Side-chain swaps in a minibinder against a DUF2147 protein

The target is a DUF2147 domain-containing protein from Rhodobacterales.

Target sequence: MRKLILWGAMALGAGPVCALEDGVNGVWLQAQDGARIKIAAINVTGDAYDVQMQDDAFGEYFLSMRPFKCVEGPEMLWCHVPYPYEIKRDVSTEATDLEYDFLFLWKPAGSYGIDMWNGVYYELESDGNGLVGTLHEMDMNVLSVPPEDGNLRPLLPKHLEPGDPDSHWLPKLVIGPQSD

Starting binder: SKLRKLREEMKKEIEEIFEKYLELFKEGKMDLKEVIKKIFEPMKKLAEKFDNPDLFELIFMPILQRYMKKFEEAAQ

All structures here are computed rather than measured, so read every effect on binding as a prediction.

1. L3E+L58Q. The binder's Leu3, in helix 1, rests on target Tyr85 and Pro146, while Leu58, in helix 3, lies against target Pro84 and Leu143. The predicted result is a large regression from the parent sequence. No reliable binding arrangement emerges. Polar groups probably suit these nonpolar surfaces poorly, though either swap could be responsible.

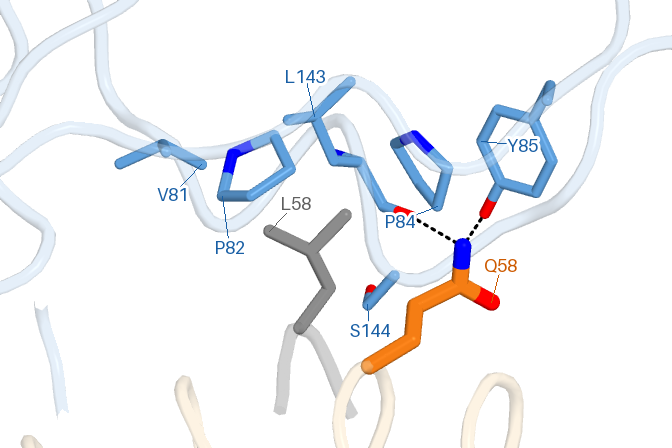
L58Q near target Pro84, Tyr85 and Leu143, with the old side chain gray, the new one orange and target residues blue. The close-ups each come from a single predicted structure, whose polar contacts are dashed; a bond that most other predictions lack is treated as absent in the text.

2. K44F+A47Y. In helix 2, Lys44 only grazes target Met65, and Ala47 makes no lasting contact. The complex is predicted to bind more tightly than the parent sequence, so both swaps stay. Both rings settle on target Met65, and Tyr47 also reaches target Arg66, although binder Glu57 loses its hydrogen bond to the Met65 backbone. The added packing plausibly outweighs that loss.

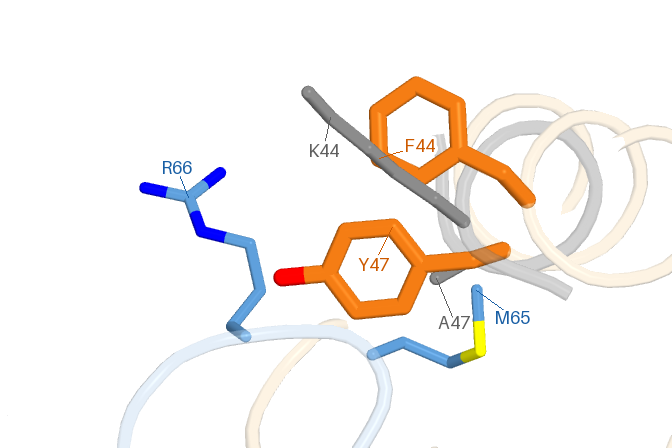
K44F+A47Y beside target Met65 and Arg66.

3. R7Y+P62F. Arg7, in helix 1, lies along target Ser144, Val145 and Pro146 and hydrogen-bonds to the Ser144 backbone. Pro62, in helix 3, touches target Asn141. The model expects binding to rise, and both swaps carry forward. Tyr7 covers target Val145 and Pro146, while the binder's Phe62 meets target Asn141 and Ser144. Binder Ser1 and Gln65 gain hydrogen bonds to target Asp149 and Asn141, respectively. Removing a mid-helix proline may also steady the helix, but neither swap is tested alone.

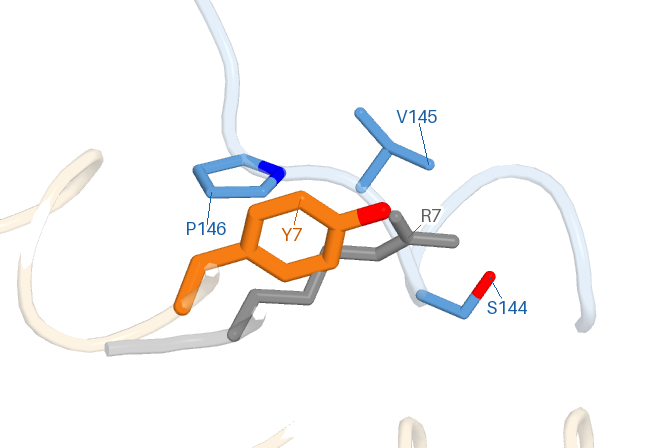
R7Y beside target Ser144, Val145 and Pro146.

4. L3A+P53A. Leu3 sits on target Tyr85 and Pro146, while Pro53, in helix 3, just brushes target Arg66. This mutant is a predicted step down from the parent sequence, which stands. Ala53 keeps that faint contact, but Ala3 leaves Tyr85 and hardly reaches Pro146. Lost packing at position 3 is the likelier cause.

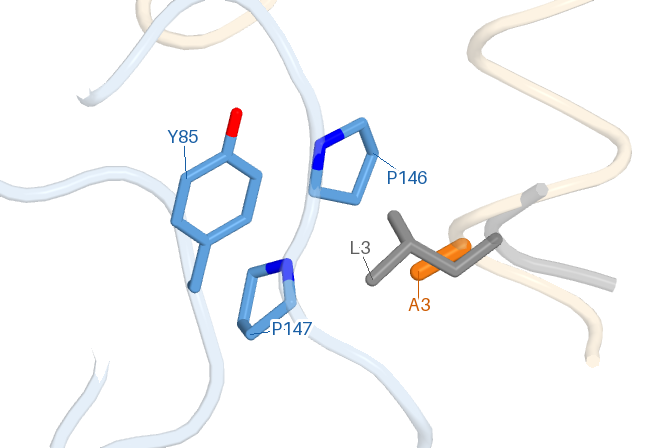
L3A near target Tyr85, Pro146 and Pro147.

5. F44R. Phe44, in helix 2, leans on target Met65. The modelled complex binds more tightly than the parent sequence, and the swap is kept. The binder shifts, placing Arg44 against target Phe62. Binder Phe40 and Met43 leave target Met65, Ile36 gains target Tyr112, Leu58 gains target Tyr85, and Tyr7 hydrogen-bonds to the target's Ser144 backbone. Arginine can lie favorably against an aromatic ring, but the benefit may come from the whole interface resettling.

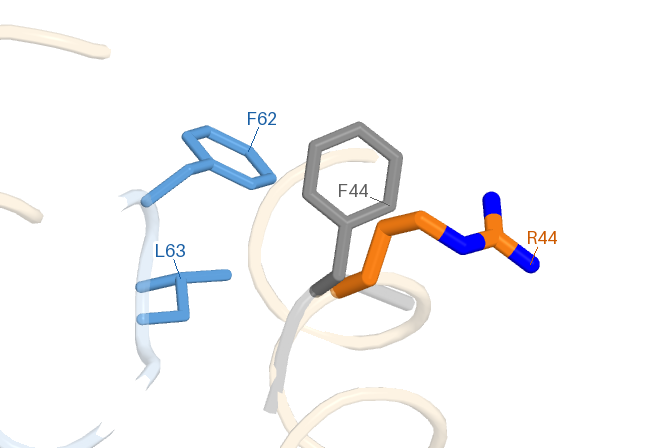
F44R near target Phe62 and Leu63, with the old binder laid onto the new pose.

6. Y47M+F56W. Tyr47, in helix 2, now contacts target Phe62 and Phe68, and Phe56, in helix 3, also touches Phe68. The model expects binding to fall sharply, so both swaps are dropped. The pose moves: Met47 lands on target Met65 and Arg66, and Trp56 on Met65. Binder Phe40 and Phe60 lose target Phe62 and Leu63, respectively. Breaking up the cluster of aromatic rings is a plausible cause.

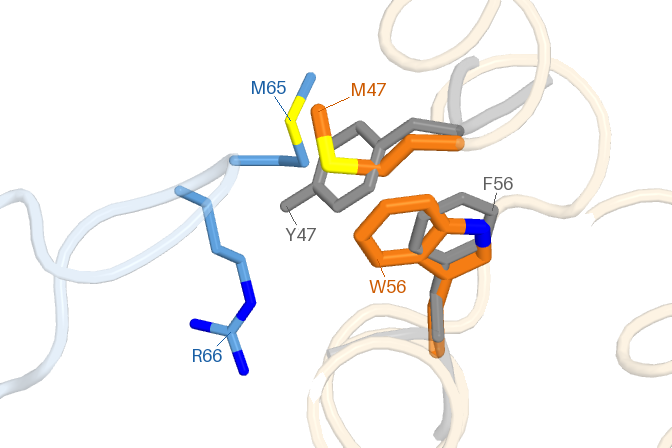
Y47M+F56W near target Met65 and Arg66, with the old binder laid onto the new pose.

7. F60D. Phe60, in helix 3, nestles against target Leu63 and Phe68. The prediction is a major regression, and the parent sequence stays. The model cannot place this mutant with confidence. Aspartate likely fails twice over, removing a broad nonpolar surface and pushing a charge into an oily patch.

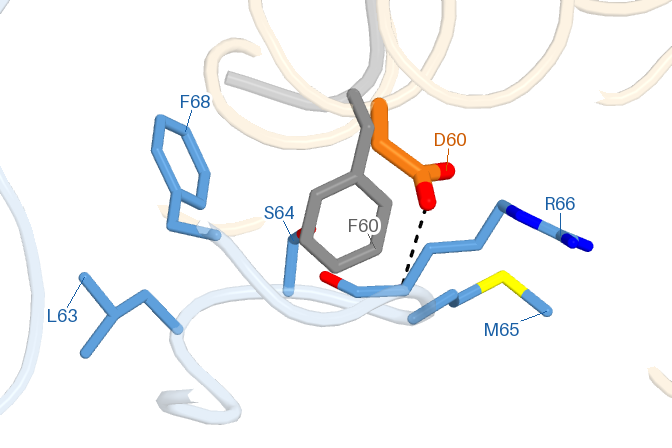
F60D near target Leu63, Met65 and Phe68.

8. Y47H. Tyr47 bridges target Phe62 and Phe68 from helix 2. The complex is predicted to bind far less tightly than the parent sequence, so tyrosine remains. His47 holds no stable contact, and the binder slides, with Phe40 trading target Phe62 for Met65. This single swap shows that position 47 matters in the model. A smaller, more polar ring apparently cannot fill tyrosine's place.

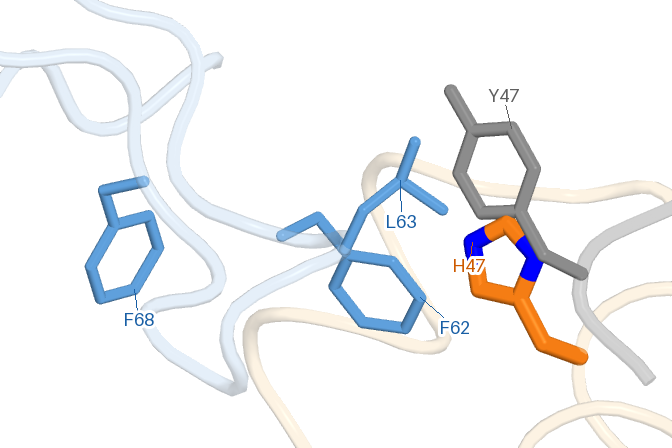
Y47H near target Phe62, Leu63 and Phe68.

9. I39A+D54E. Ile39, in helix 2, skims target Leu63, and Asp54, in helix 3, sits against target Pro82 and Pro84. Binding is expected to drop steeply, and neither swap is kept. Glu54 retains both prolines, while Ala39 loses touch with the target. Binder Phe60 comes off target Leu63, and Met68 off target Tyr112. Trimming Ile39 might loosen the binder's helix packing, but the contacts do not clearly explain so large a loss.

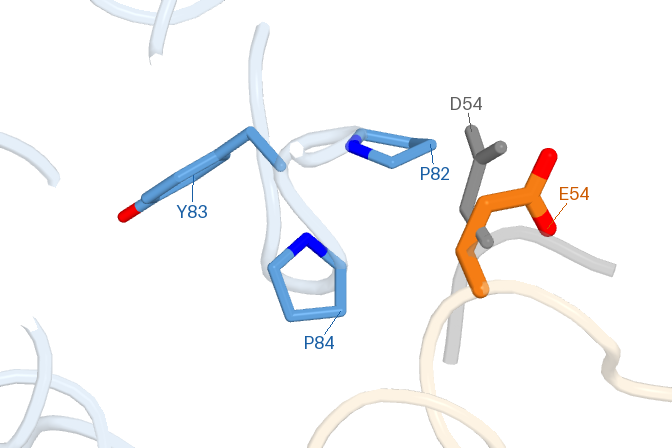
D54E beside target Pro82, Tyr83 and Pro84.

10. Y7F+I36W. Tyr7, in helix 1, rests on target Pro146 and hydrogen-bonds to the Ser144 backbone. Ile36, in helix 2, touches target Met65 and Tyr112. The prediction is essentially no change from the parent sequence, which is retained. Phe7 gives up the hydrogen bond but covers target Val145 and Pro146, and Trp36 keeps only Tyr112. Binder Arg4 gains a hydrogen bond to the target's Pro147 backbone. Tyrosine's hydroxyl looks dispensable, unless gains and losses simply cancel.

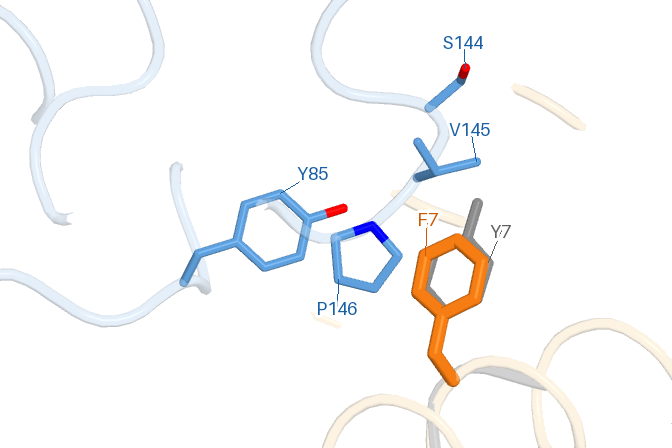
Y7F beside target Ser144, Val145 and Pro146.

11. L3F+L58W. Leu3, in helix 1, contacts target Tyr85, and Leu58, in helix 3, contacts target Pro84 and Tyr85. The modelled complex binds much less tightly than the parent sequence, so both leucines stay. Phe3 adds target Pro146. Trp58 reaches target Val81, Pro84, Met140 and Leu143, hydrogen-bonding to the Leu143 backbone. However, the pose shifts, breaking contacts with target Phe62, Leu63 and Tyr112. The extra bulk probably improves local packing at the expense of the overall fit.

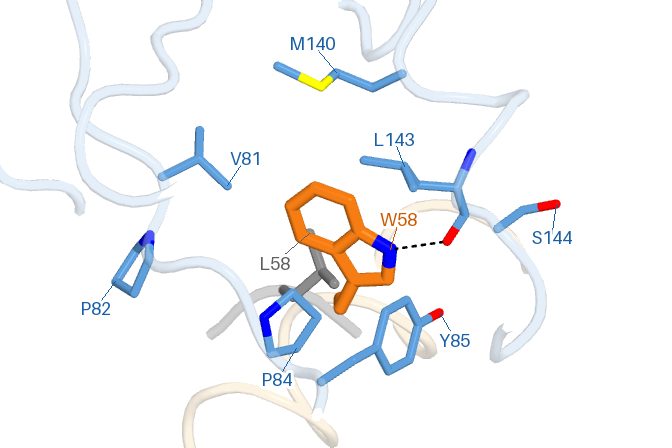
L58W among target Val81, Pro84, Met140 and Leu143.

12. I36F+D54E. Ile36, in helix 2, meets target Met65 and Tyr112, and Asp54, in helix 3, meets target Pro82 and Pro84. The model expects a large fall in binding, and the mutant is set aside. Phe36 finds no steady partner, Glu54 keeps only Pro82, and binder Phe60 moves from target Leu63 to Met65. Since tryptophan is tolerated at 36 in mutant 10, size alone is a weak explanation. Glu54, shared with mutant 9, is suspect but never isolated.

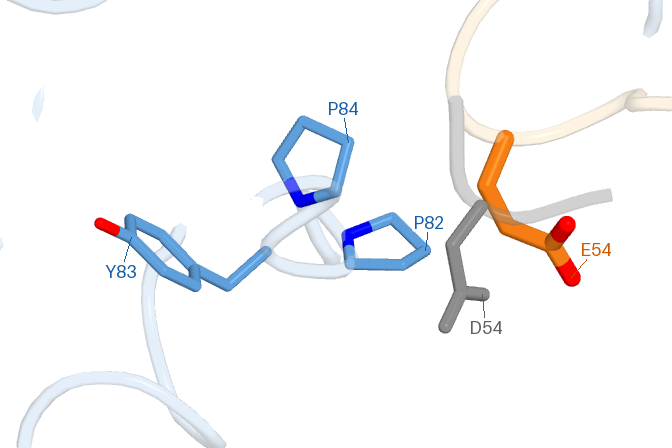
D54E near target Pro82, Tyr83 and Pro84.

13. R44K+L58R. Arg44, in helix 2, lies on target Phe62, and Leu58, in helix 3, on target Pro84 and Tyr85. This pair is a severe predicted regression from the parent sequence and is discarded. The model finds no convincing pose. Lysine preserves the charge at 44, so the more drastic swap, putting a charge against nonpolar rings at 58, is the likelier cause.

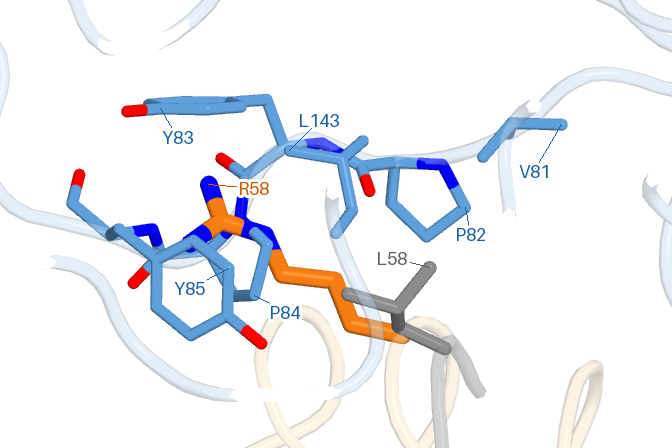
L58R near target Pro84, Tyr85 and Leu143, with the mutant laid onto the earlier design's pose.

14. S1W+E57D. Ser1, in the N-terminal loop, hydrogen-bonds to target Asp149, and Glu57, in helix 3, lies against target Phe68. The complex is predicted to bind far more weakly than the parent sequence, and neither swap survives. Trp1 holds Asp149 through its own backbone. Asp57 still touches Phe68, and adds a hydrogen bond to target Ser64 and a salt bridge to target Arg66. But the binder shifts, and Ile36 and Leu55 lose target Tyr112 and Pro84, respectively. The new polar bonds seemingly cannot pay for the displaced packing.

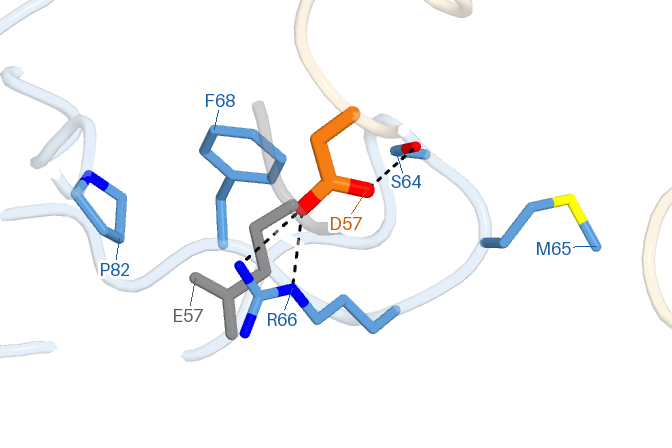
E57D beside target Ser64, Arg66 and Phe68.

15. I36L+L58E. Ile36, in helix 2, touches target Met65 and Tyr112, while Leu58, in helix 3, covers target Pro84 and Tyr85. The model expects binding to fall a long way, so the parent sequence stands. No dependable pose appears. I36L is conservative, which points to the charge at 58, consistent with mutants 1 and 13.

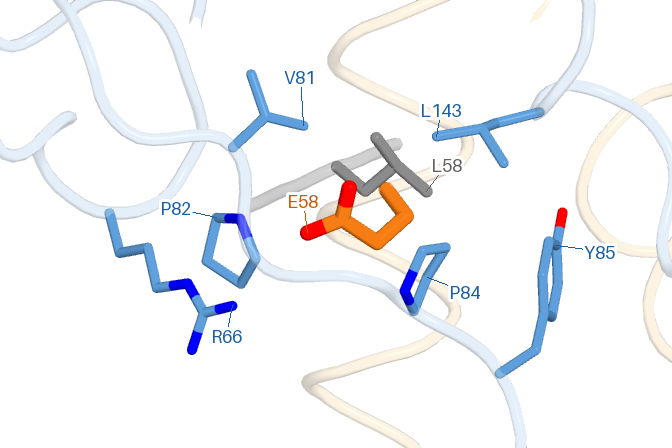
L58E near target Pro84, Tyr85 and Leu143.

The best design overall is mutant 5, which differs from the start by R7Y+K44R+A47Y+P62F. It is predicted to bind far better than the starting binder, with a confidently modelled interface.

Final binder: SKLRKLYEEMKKEIEEIFEKYLELFKEGKMDLKEVIKKIFEPMRKLYEKFDNPDLFELIFMFILQRYMKKFEEAAQ

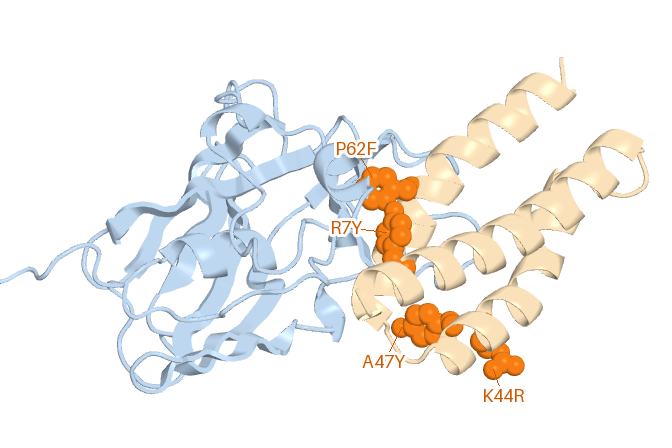
The final complex, with the target pale blue, the binder pale orange and side chains that differ from the start as orange spheres.

The predictions favor a binder that covers the target's Phe62, Leu63 and Phe68 with well-fitted, largely aromatic side chains. Single swaps support Tyr47 over histidine, Phe60 over aspartate and Arg44 over phenylalanine.

Paired swaps give less certain support for leucines at binder positions 3 and 58, against target Tyr85 and Pro84. They also favor a ring at 7, on target Pro146, together with phenylalanine at 62, beside target Met140, Asn141 and Leu143. Binder Met61, Leu64 and Gln65 extend the modelled interface over target Ile114, Met116 and Trp117, but are never varied.

Avoid polar or charged residues at 58 and 60, shrinking 3 or 47, and probably tryptophan at 58 or glutamate at 54. In these models, an extra hydrogen bond or salt bridge does not help when it comes with a shift away from the nonpolar patches.